Engineer: The target is a large polyvalent protein-associated domain-containing protein from Treponema saccharophilum, possibly just one domain of it.

Target sequence: MRVNYYEFYKRRLNENNPIGKDINGDSIYEYATVSEIPNELFKNPSYSVLLPEIPKFVENLIGFKNRKVLLKKKVILKTLRDHSEIELSMHKKILTLAVYNPTVFMKNKPISKPNYLAFVNEGDYYAVSTIDFDETKKYIEIVDWRKVDSKEFDRMIRKVSAEGGQFLIKAVDR

Starting minibinder: SEEKEEERKKLEEELRALIEQLFMFIQLVNRVVSRTAEEAAEGEATEEDIEETPKMAEKMVDTLEQLREMIRSVIEELRELE

Backbone model:
Amino acid sequence: MRVNYYEFYKRRLNENNPIGKDINGDSIYEYATVSEIPNELFKNPSYSVLLPEIPKFVENLIGFKNRKVLLKKKVILKTLRDHSEIELSMHKKILTLAVYNPTVFMKNKPISKPNYLAFVNEGDYYAVSTIDFDETKKYIEIVDWRKVDSKEFDRMIRKVSAEGGQFLIKAVDR
Amino acid sequence: SEEKEEERKKLEEELRALIEQLFMFIQLVNRVVSRTAEEAAEGEATEEDIEETPKMAEKMVDTLEQLREMIRSVIEELRELE
């Protein structure tokens, strides 16, 4: 047996205790880290995920604090459809990097809906996430993630900036 | 004192992070502008691509000025700890 039974059993207990339902009626299961999410969820999405708060420097940049991150089943399905080039093993890596350890952070468009873009340069690609904030909502929401080459990244930065997007400077929490 | 030395270390980390971001944004602006100019010379850039570049540069100048002021402020705080 290659799977540690104790660790497998603990995961099943967590998955059997949803914390509620999202707006689409999908059960929400909480995980302490992105890495704890079963890879099967990114192959056959069946529930929504609640994840820890974004980093403090990001909370300070956007002005919304003490909010956990919701990754809805609907968004996972959309990402699988729209970004089919992402290998199964890469979904959790991209999310870990671009949600929890971004190096470039932009407020997208100055207007009707707070959308933020977060990026990490991984050499061969940039990890990108789009995060949505609504002060009337309980959770911050991931709305998209993908990987892009440097040419597409540069075009994204140019377009977002030209449309009124704003770079946010990462500061060390003091 | 131990508290003063801990505060100095945090300020030094912040300064290093700000300087790293300054270099990153300078490199980003240079790469985006150069890529757009190359694409325009090859007939591959749209009018929108060309019009977007000065607008992006304006946003980056604003960001660089903010970084400069933050760096200046951290340096001043470090001098006050001496």

How does the binder sit?

Analyst: Every structure and outcome here is predicted, with no binding measurements involved. The 82-residue binder lays two helices against the target; residues numbered above 100 are the target's. Binder Phe25, Leu28, Met60 and Thr63 gather around Phe167 in a target loop, while Arg31, Arg35, Asp49 and Glu52 pair with Asp154 or Arg158 on a target helix.

Engineer: Each step builds on the best design so far, the template. What does Phe25Glu do?

Analyst: It ranks far lower and is dropped. Phe25, on helix 1, rests against target Phe167, and the variant has no reliable binding pose. Replacing an aromatic partner with a charge probably suits this hydrophobic spot poorly.

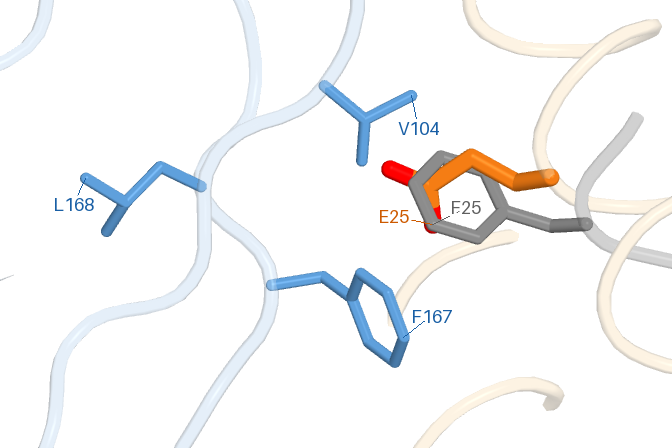
Phe25Glu is shown with the old side chain gray, the new one orange, and target Val104, Phe167 and Leu168 blue. Only one of the repeated predictions is pictured each time, with dashes for its possible hydrogen bonds; the text goes by what most predictions agree on, which may be fewer bonds.

Engineer: And Glu13Ala with Val61Ala?

Analyst: The pair ranks higher and becomes the template. Position 13 only grazes target Val172 before and after, and position 61, on helix 2, has no consistent target contact. The contacts don't explain the gain, and neither change can be credited alone.

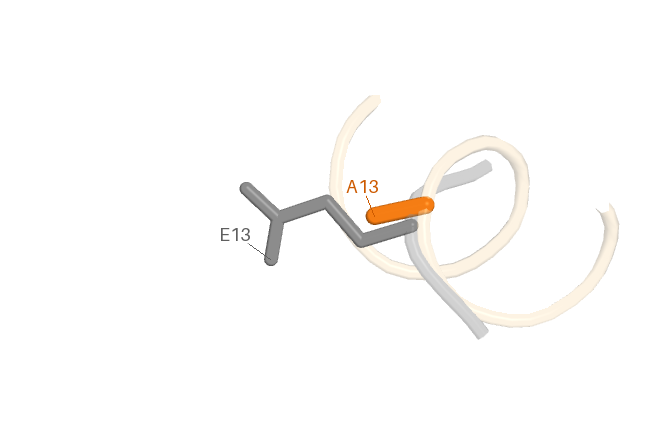
Glu13Ala is shown with no target residue near enough to draw.

Engineer: What about Leu11Met with Leu28His?

Analyst: They are predicted to be strongly deleterious. On helix 1, Leu11 lies against target Arg174, and Leu28 against Phe153 and Phe167; the variant cannot be placed with confidence. Polar histidine may fit badly beside two phenylalanines, though either change could be responsible.

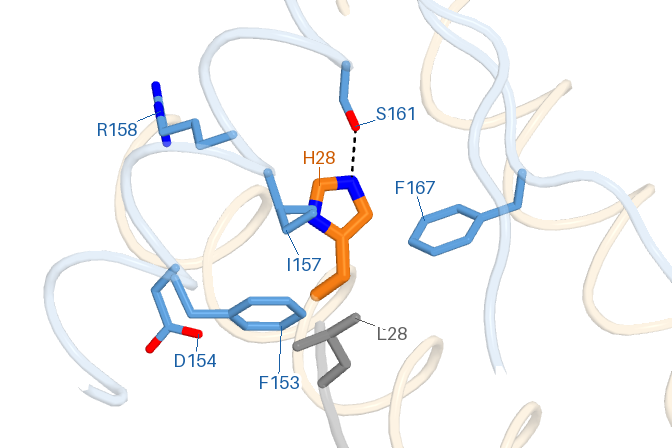
Leu28His is shown with target residues including Phe153, Ile157 and Phe167.

Engineer: How do Ala17Gln and Arg35Gln fare?

Analyst: Together they rank far lower, and the pose becomes uncertain. Ala17 only brushes target Val172, but Arg35, further along helix 1, hydrogen-bonds to Ser150, touches Lys151 and forms a salt bridge with Asp154. Neutral glutamine cannot keep that bridge, a plausible cause that this step doesn't isolate.

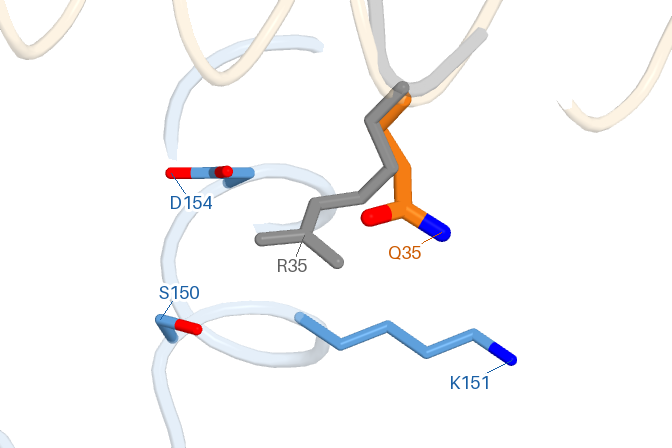
Arg35Gln is overlaid on the earlier pose beside target Ser150, Lys151 and Asp154.

Engineer: And Ala17Leu?

Analyst: It is predicted to be neutral, so the template keeps alanine. Leucine reaches target Lys170, Ala171 and Val172, where alanine hardly touched Val172, but the added contact brings no evident benefit.

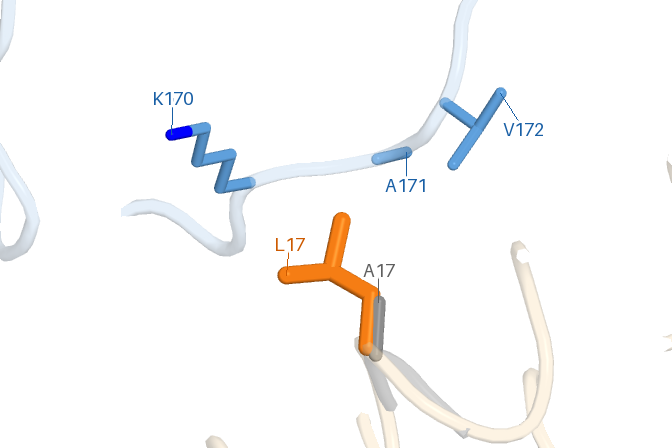
Ala17Leu is shown with target Lys170, Ala171 and Val172.

Engineer: What happens with Val32Tyr?

Analyst: The design ranks far lower. Val32, on helix 1, nestles against target Asp154, Ile157 and Arg158, and tyrosine leaves no dependable pose. Its ring is probably too large for the space between the helices.

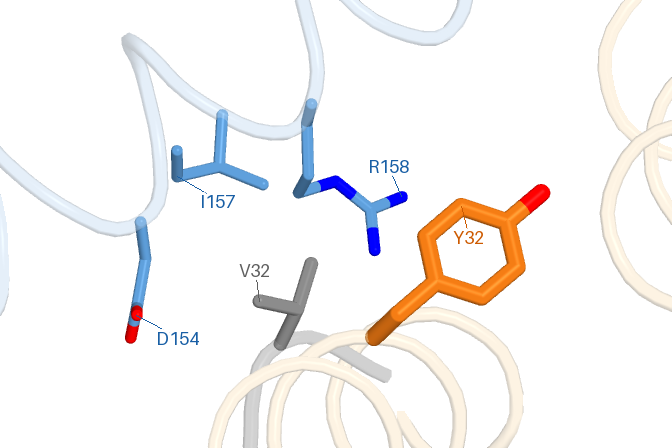
Val32Tyr is shown with target Asp154, Ile157 and Arg158.

Engineer: What about Arg35Tyr with Thr63Ile?

Analyst: This step is predicted to be strongly deleterious, with no convincing pose. Tyrosine removes the charge that pairs with target Asp154, while isoleucine adds bulk where Thr63, on helix 2, meets Phe167 and Ile169. Both replacements of Arg35 accompany large losses, suggesting it matters, but neither comes alone.

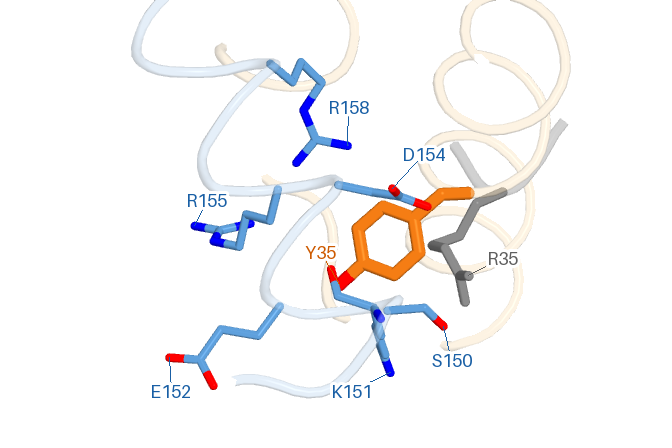
Arg35Tyr is overlaid on the earlier pose near target residues including Ser150, Lys151 and Asp154.

Engineer: And Thr36Trp?

Analyst: It ranks far lower. Thr36, on helix 1, hydrogen-bonds to target Arg158, and the variant's placement is uncertain. Losing the hydroxyl, adding a bulky ring, or both may be to blame.

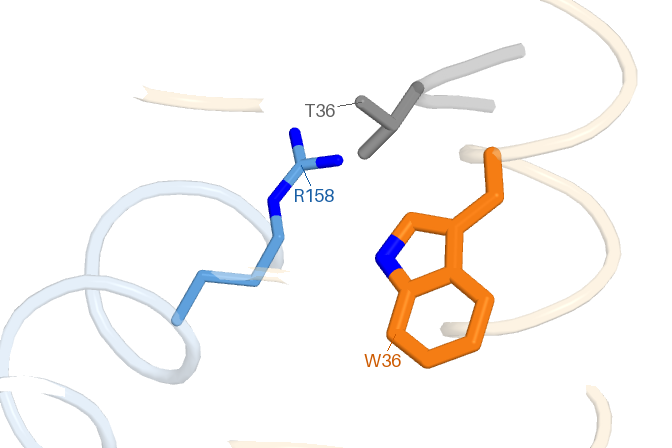
Thr36Trp is shown with target Arg158.

Engineer: What does Met56Phe do?

Analyst: It is predicted to be strongly beneficial and joins the template. Met56, on helix 2, touches target Arg158 and Ser161. Phenylalanine keeps both and adds Ile157 and Phe167. The rigid ring probably fills a hydrophobic space between the target's helix and loop, engaging both with one side chain.

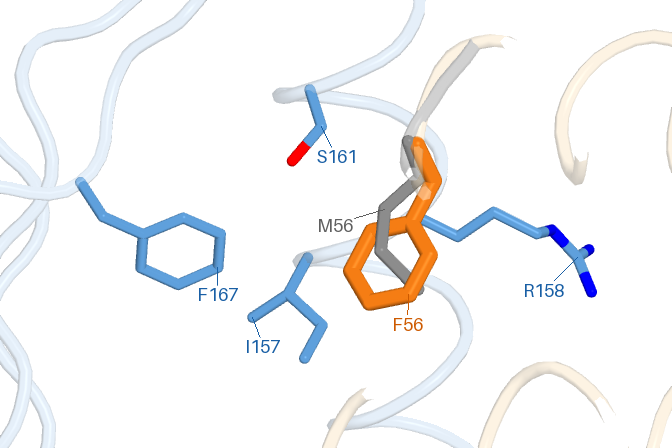
Met56Phe is shown with target Ile157, Arg158, Ser161 and Phe167.

Engineer: How about Phe25Asn with Thr63Lys?

Analyst: They rank far lower than the new template and yield no reliable pose. Both original residues touch target Phe167, and Thr63 also meets Ile169. An amide and a charge are likely poor partners for that nonpolar patch, though their effects can't be separated.

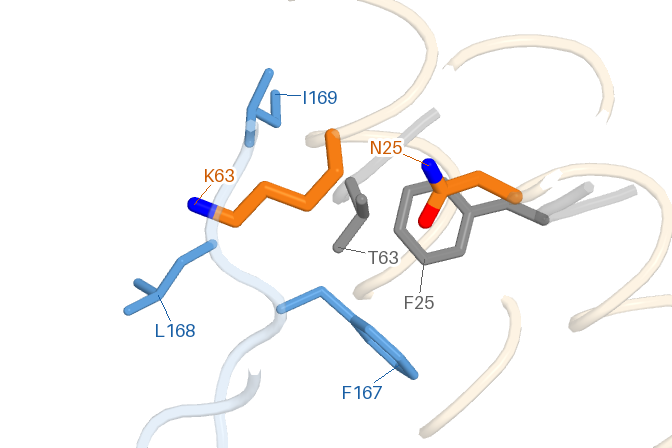
Thr63Lys and Phe25Asn are shown with target Phe167, Leu168 and Ile169.

Engineer: And Met60Ala?

Analyst: That ranks lower, so methionine stays. Met60 reaches from helix 2 to target Phe167, whereas alanine makes no lasting contact, presumably leaving the ring less covered.

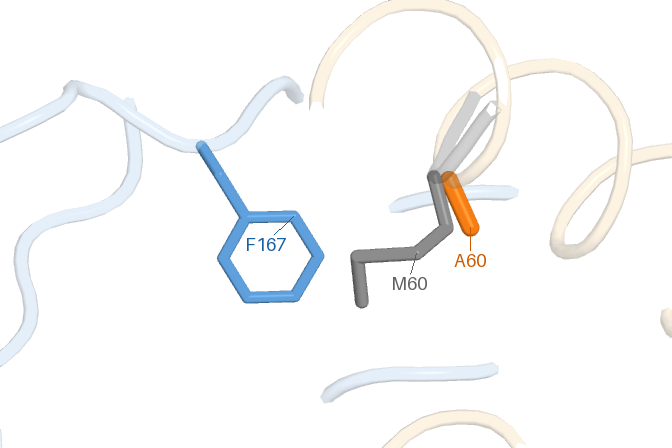
Met60Ala is shown with target Phe167.

Engineer: What about Ala17Met with Val32Arg?

Analyst: The pair is predicted to be strongly deleterious, and no pose is trustworthy. Position 17 scarcely touches target Val172 and tolerates leucine, so suspicion falls on position 32. Like tyrosine, arginine may crowd valine's place against Asp154, Ile157 and Arg158, and it could also repel Arg158.

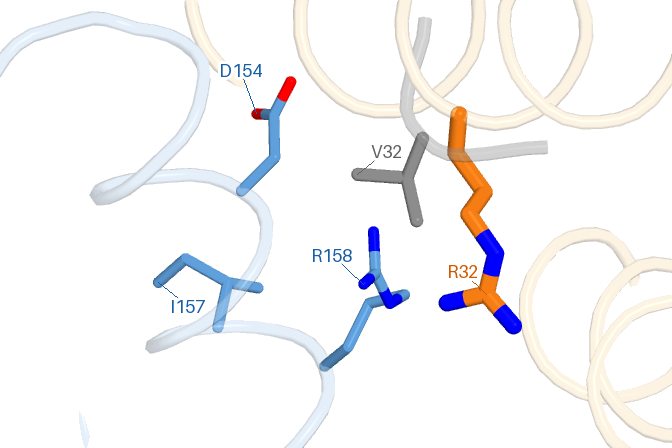
Val32Arg is shown with target Asp154, Ile157 and Arg158.

Engineer: How do Glu14Met and Lys55Arg fare?

Analyst: They rank about level with the template and aren't kept. On helix 1, Met14 still touches target Val172 and Arg174 but loses glutamate's salt bridge to Arg174. On helix 2, Arg55 retains lysine's contact with Ala162 and adds a hydrogen bond to its backbone. Binder Glu48 also comes near the like-charged target Glu163. Gains and losses may cancel, or all be small.

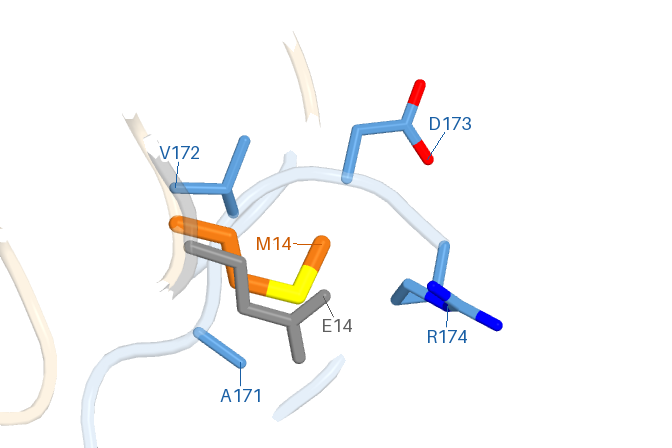
Glu14Met is shown with target Ala171, Val172, Asp173 and Arg174.

Engineer: And Leu18Ile with Gln21Asn?

Analyst: These helix 1 changes rank far lower. Gln21 lies against target Lys170 and hydrogen-bonds to its backbone, while asparagine only skims Ile169 and Lys170. Position 18 loses its faint contact with those two. Elsewhere, Val32 parts from Ile157, and Phe56 from Phe167. Asparagine, one carbon shorter, may fail to anchor the loop, though isoleucine could contribute.

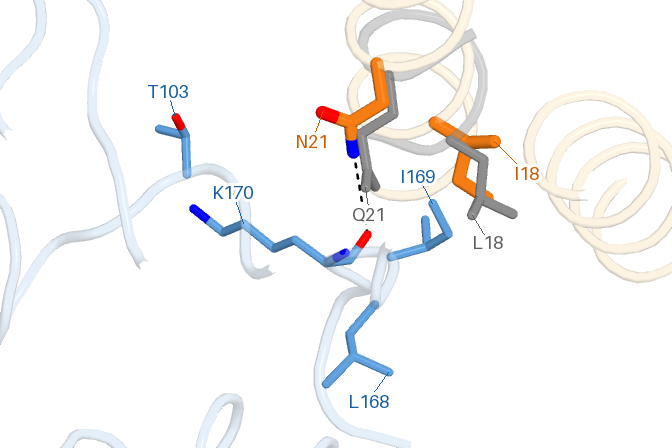
Gln21Asn and Leu18Ile are shown with target Thr103, Leu168, Ile169 and Lys170.

Engineer: What about Ala17Gly with Phe25Tyr?

Analyst: The prediction is neutral, and the template stands. Glycine gives up the slight touch on target Val172, tyrosine keeps the contact with Phe167, and binder Glu48 again approaches Glu163. Set against glutamate and asparagine, tyrosine suggests that the aromatic ring is what counts at position 25.

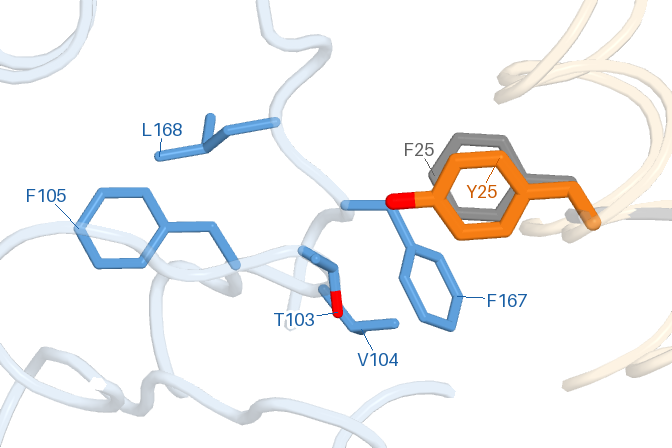
Phe25Tyr is shown with target residues including Val104, Phe167 and Leu168.

Engineer: What does Ala13Met do?

Analyst: It ranks about the same and isn't adopted. Alanine grazes target Val172 from helix 1, while methionine finds no regular partner. Binder Glu48 sits near Glu163 here too.

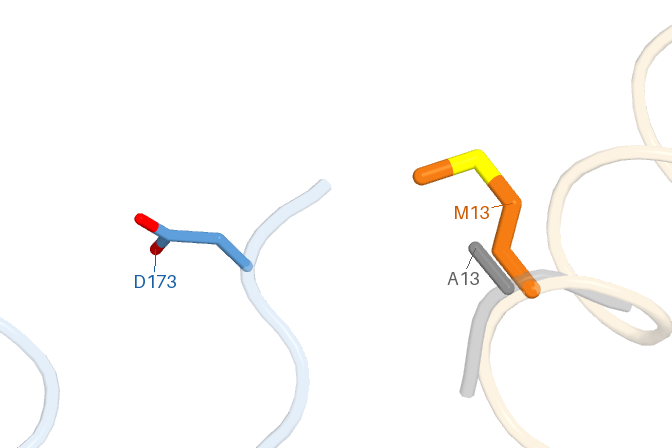
Ala13Met is shown with target Asp173.

Engineer: And Ala13Gly?

Analyst: It is also predicted to be neutral, so alanine remains. The marginal contact with target Val172 disappears, suggesting that it contributes little.

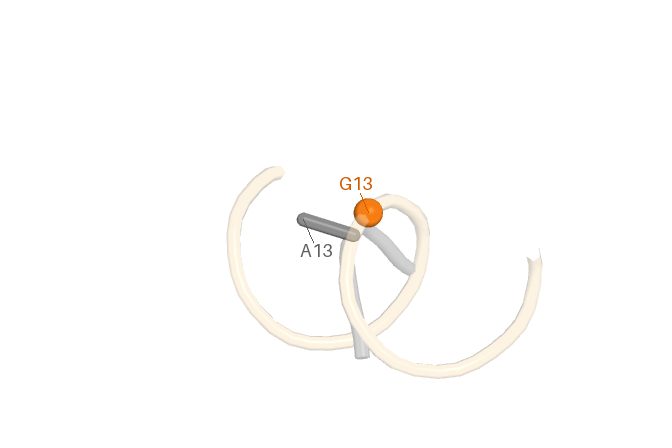
Ala13Gly is shown with no target residue within drawing range.

Engineer: How about Gln21Glu with Asp49Glu?

Analyst: The ranking is essentially unchanged, and neither is carried forward. Glu21 keeps glutamine's length and its contact with target Lys170, adds Ile169, and is modelled with hydrogen bonds to the backbone of Lys170 and Ala171. On helix 2, Glu49 preserves aspartate's salt bridge to Arg158. Binder Glu14 loses touch with Val172. Reach may matter more than charge at position 21.

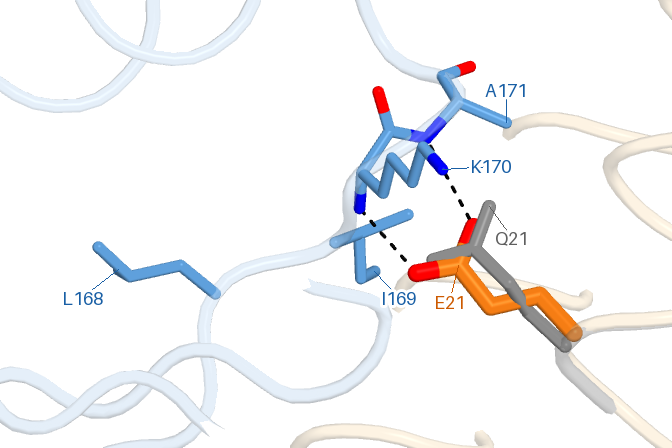
Gln21Glu is shown with target Leu168, Ile169, Lys170 and Ala171.

Engineer: Which design comes out best?

Analyst: The one carrying Glu13Ala, Val61Ala and Met56Phe. It ranks far higher than the start, with a confidently predicted interface.

Final sequence: SEEKEEERKKLEAELRALIEQLFMFIQLVNRVVSRTAEEAAEGEATEEDIEETPKFAEKMADTLEQLREMIRSVIEELRELE

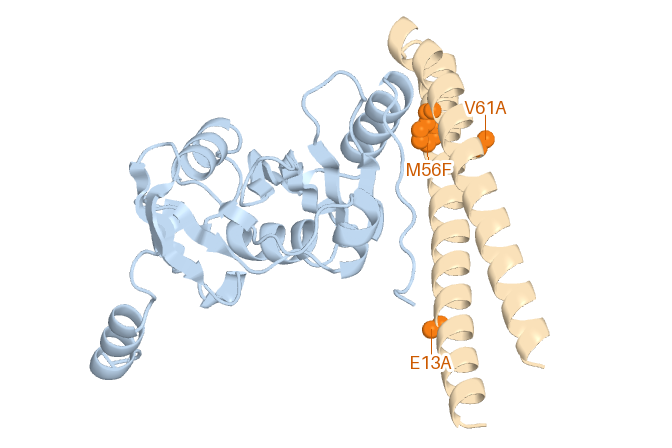
The final complex is shown with the target pale blue, the binder pale orange, and side chains that differ from the start as orange spheres.

Engineer: So what does this target want from a binder?

Analyst: The predictions favor hydrophobic cover around target Phe167: phenylalanine at binder position 56, phenylalanine or tyrosine at 25, and methionine's reach at 60. Along the target helix, they favor compact Val32 and Thr36. Paired changes suggest, less firmly, keeping Leu28 nonpolar, Arg35 opposite Asp154, and a side chain at 21 long enough to hydrogen-bond to the Lys170 backbone.

Positions 13 and 17 appear permissive. The things to avoid are charged or small polar replacements around Phe167, shortening 60 or probably 21, and bulk at 32 or 36. An aromatic ring is predicted to help where it seems to fill a hydrophobic space, and to hurt where a small residue already fits.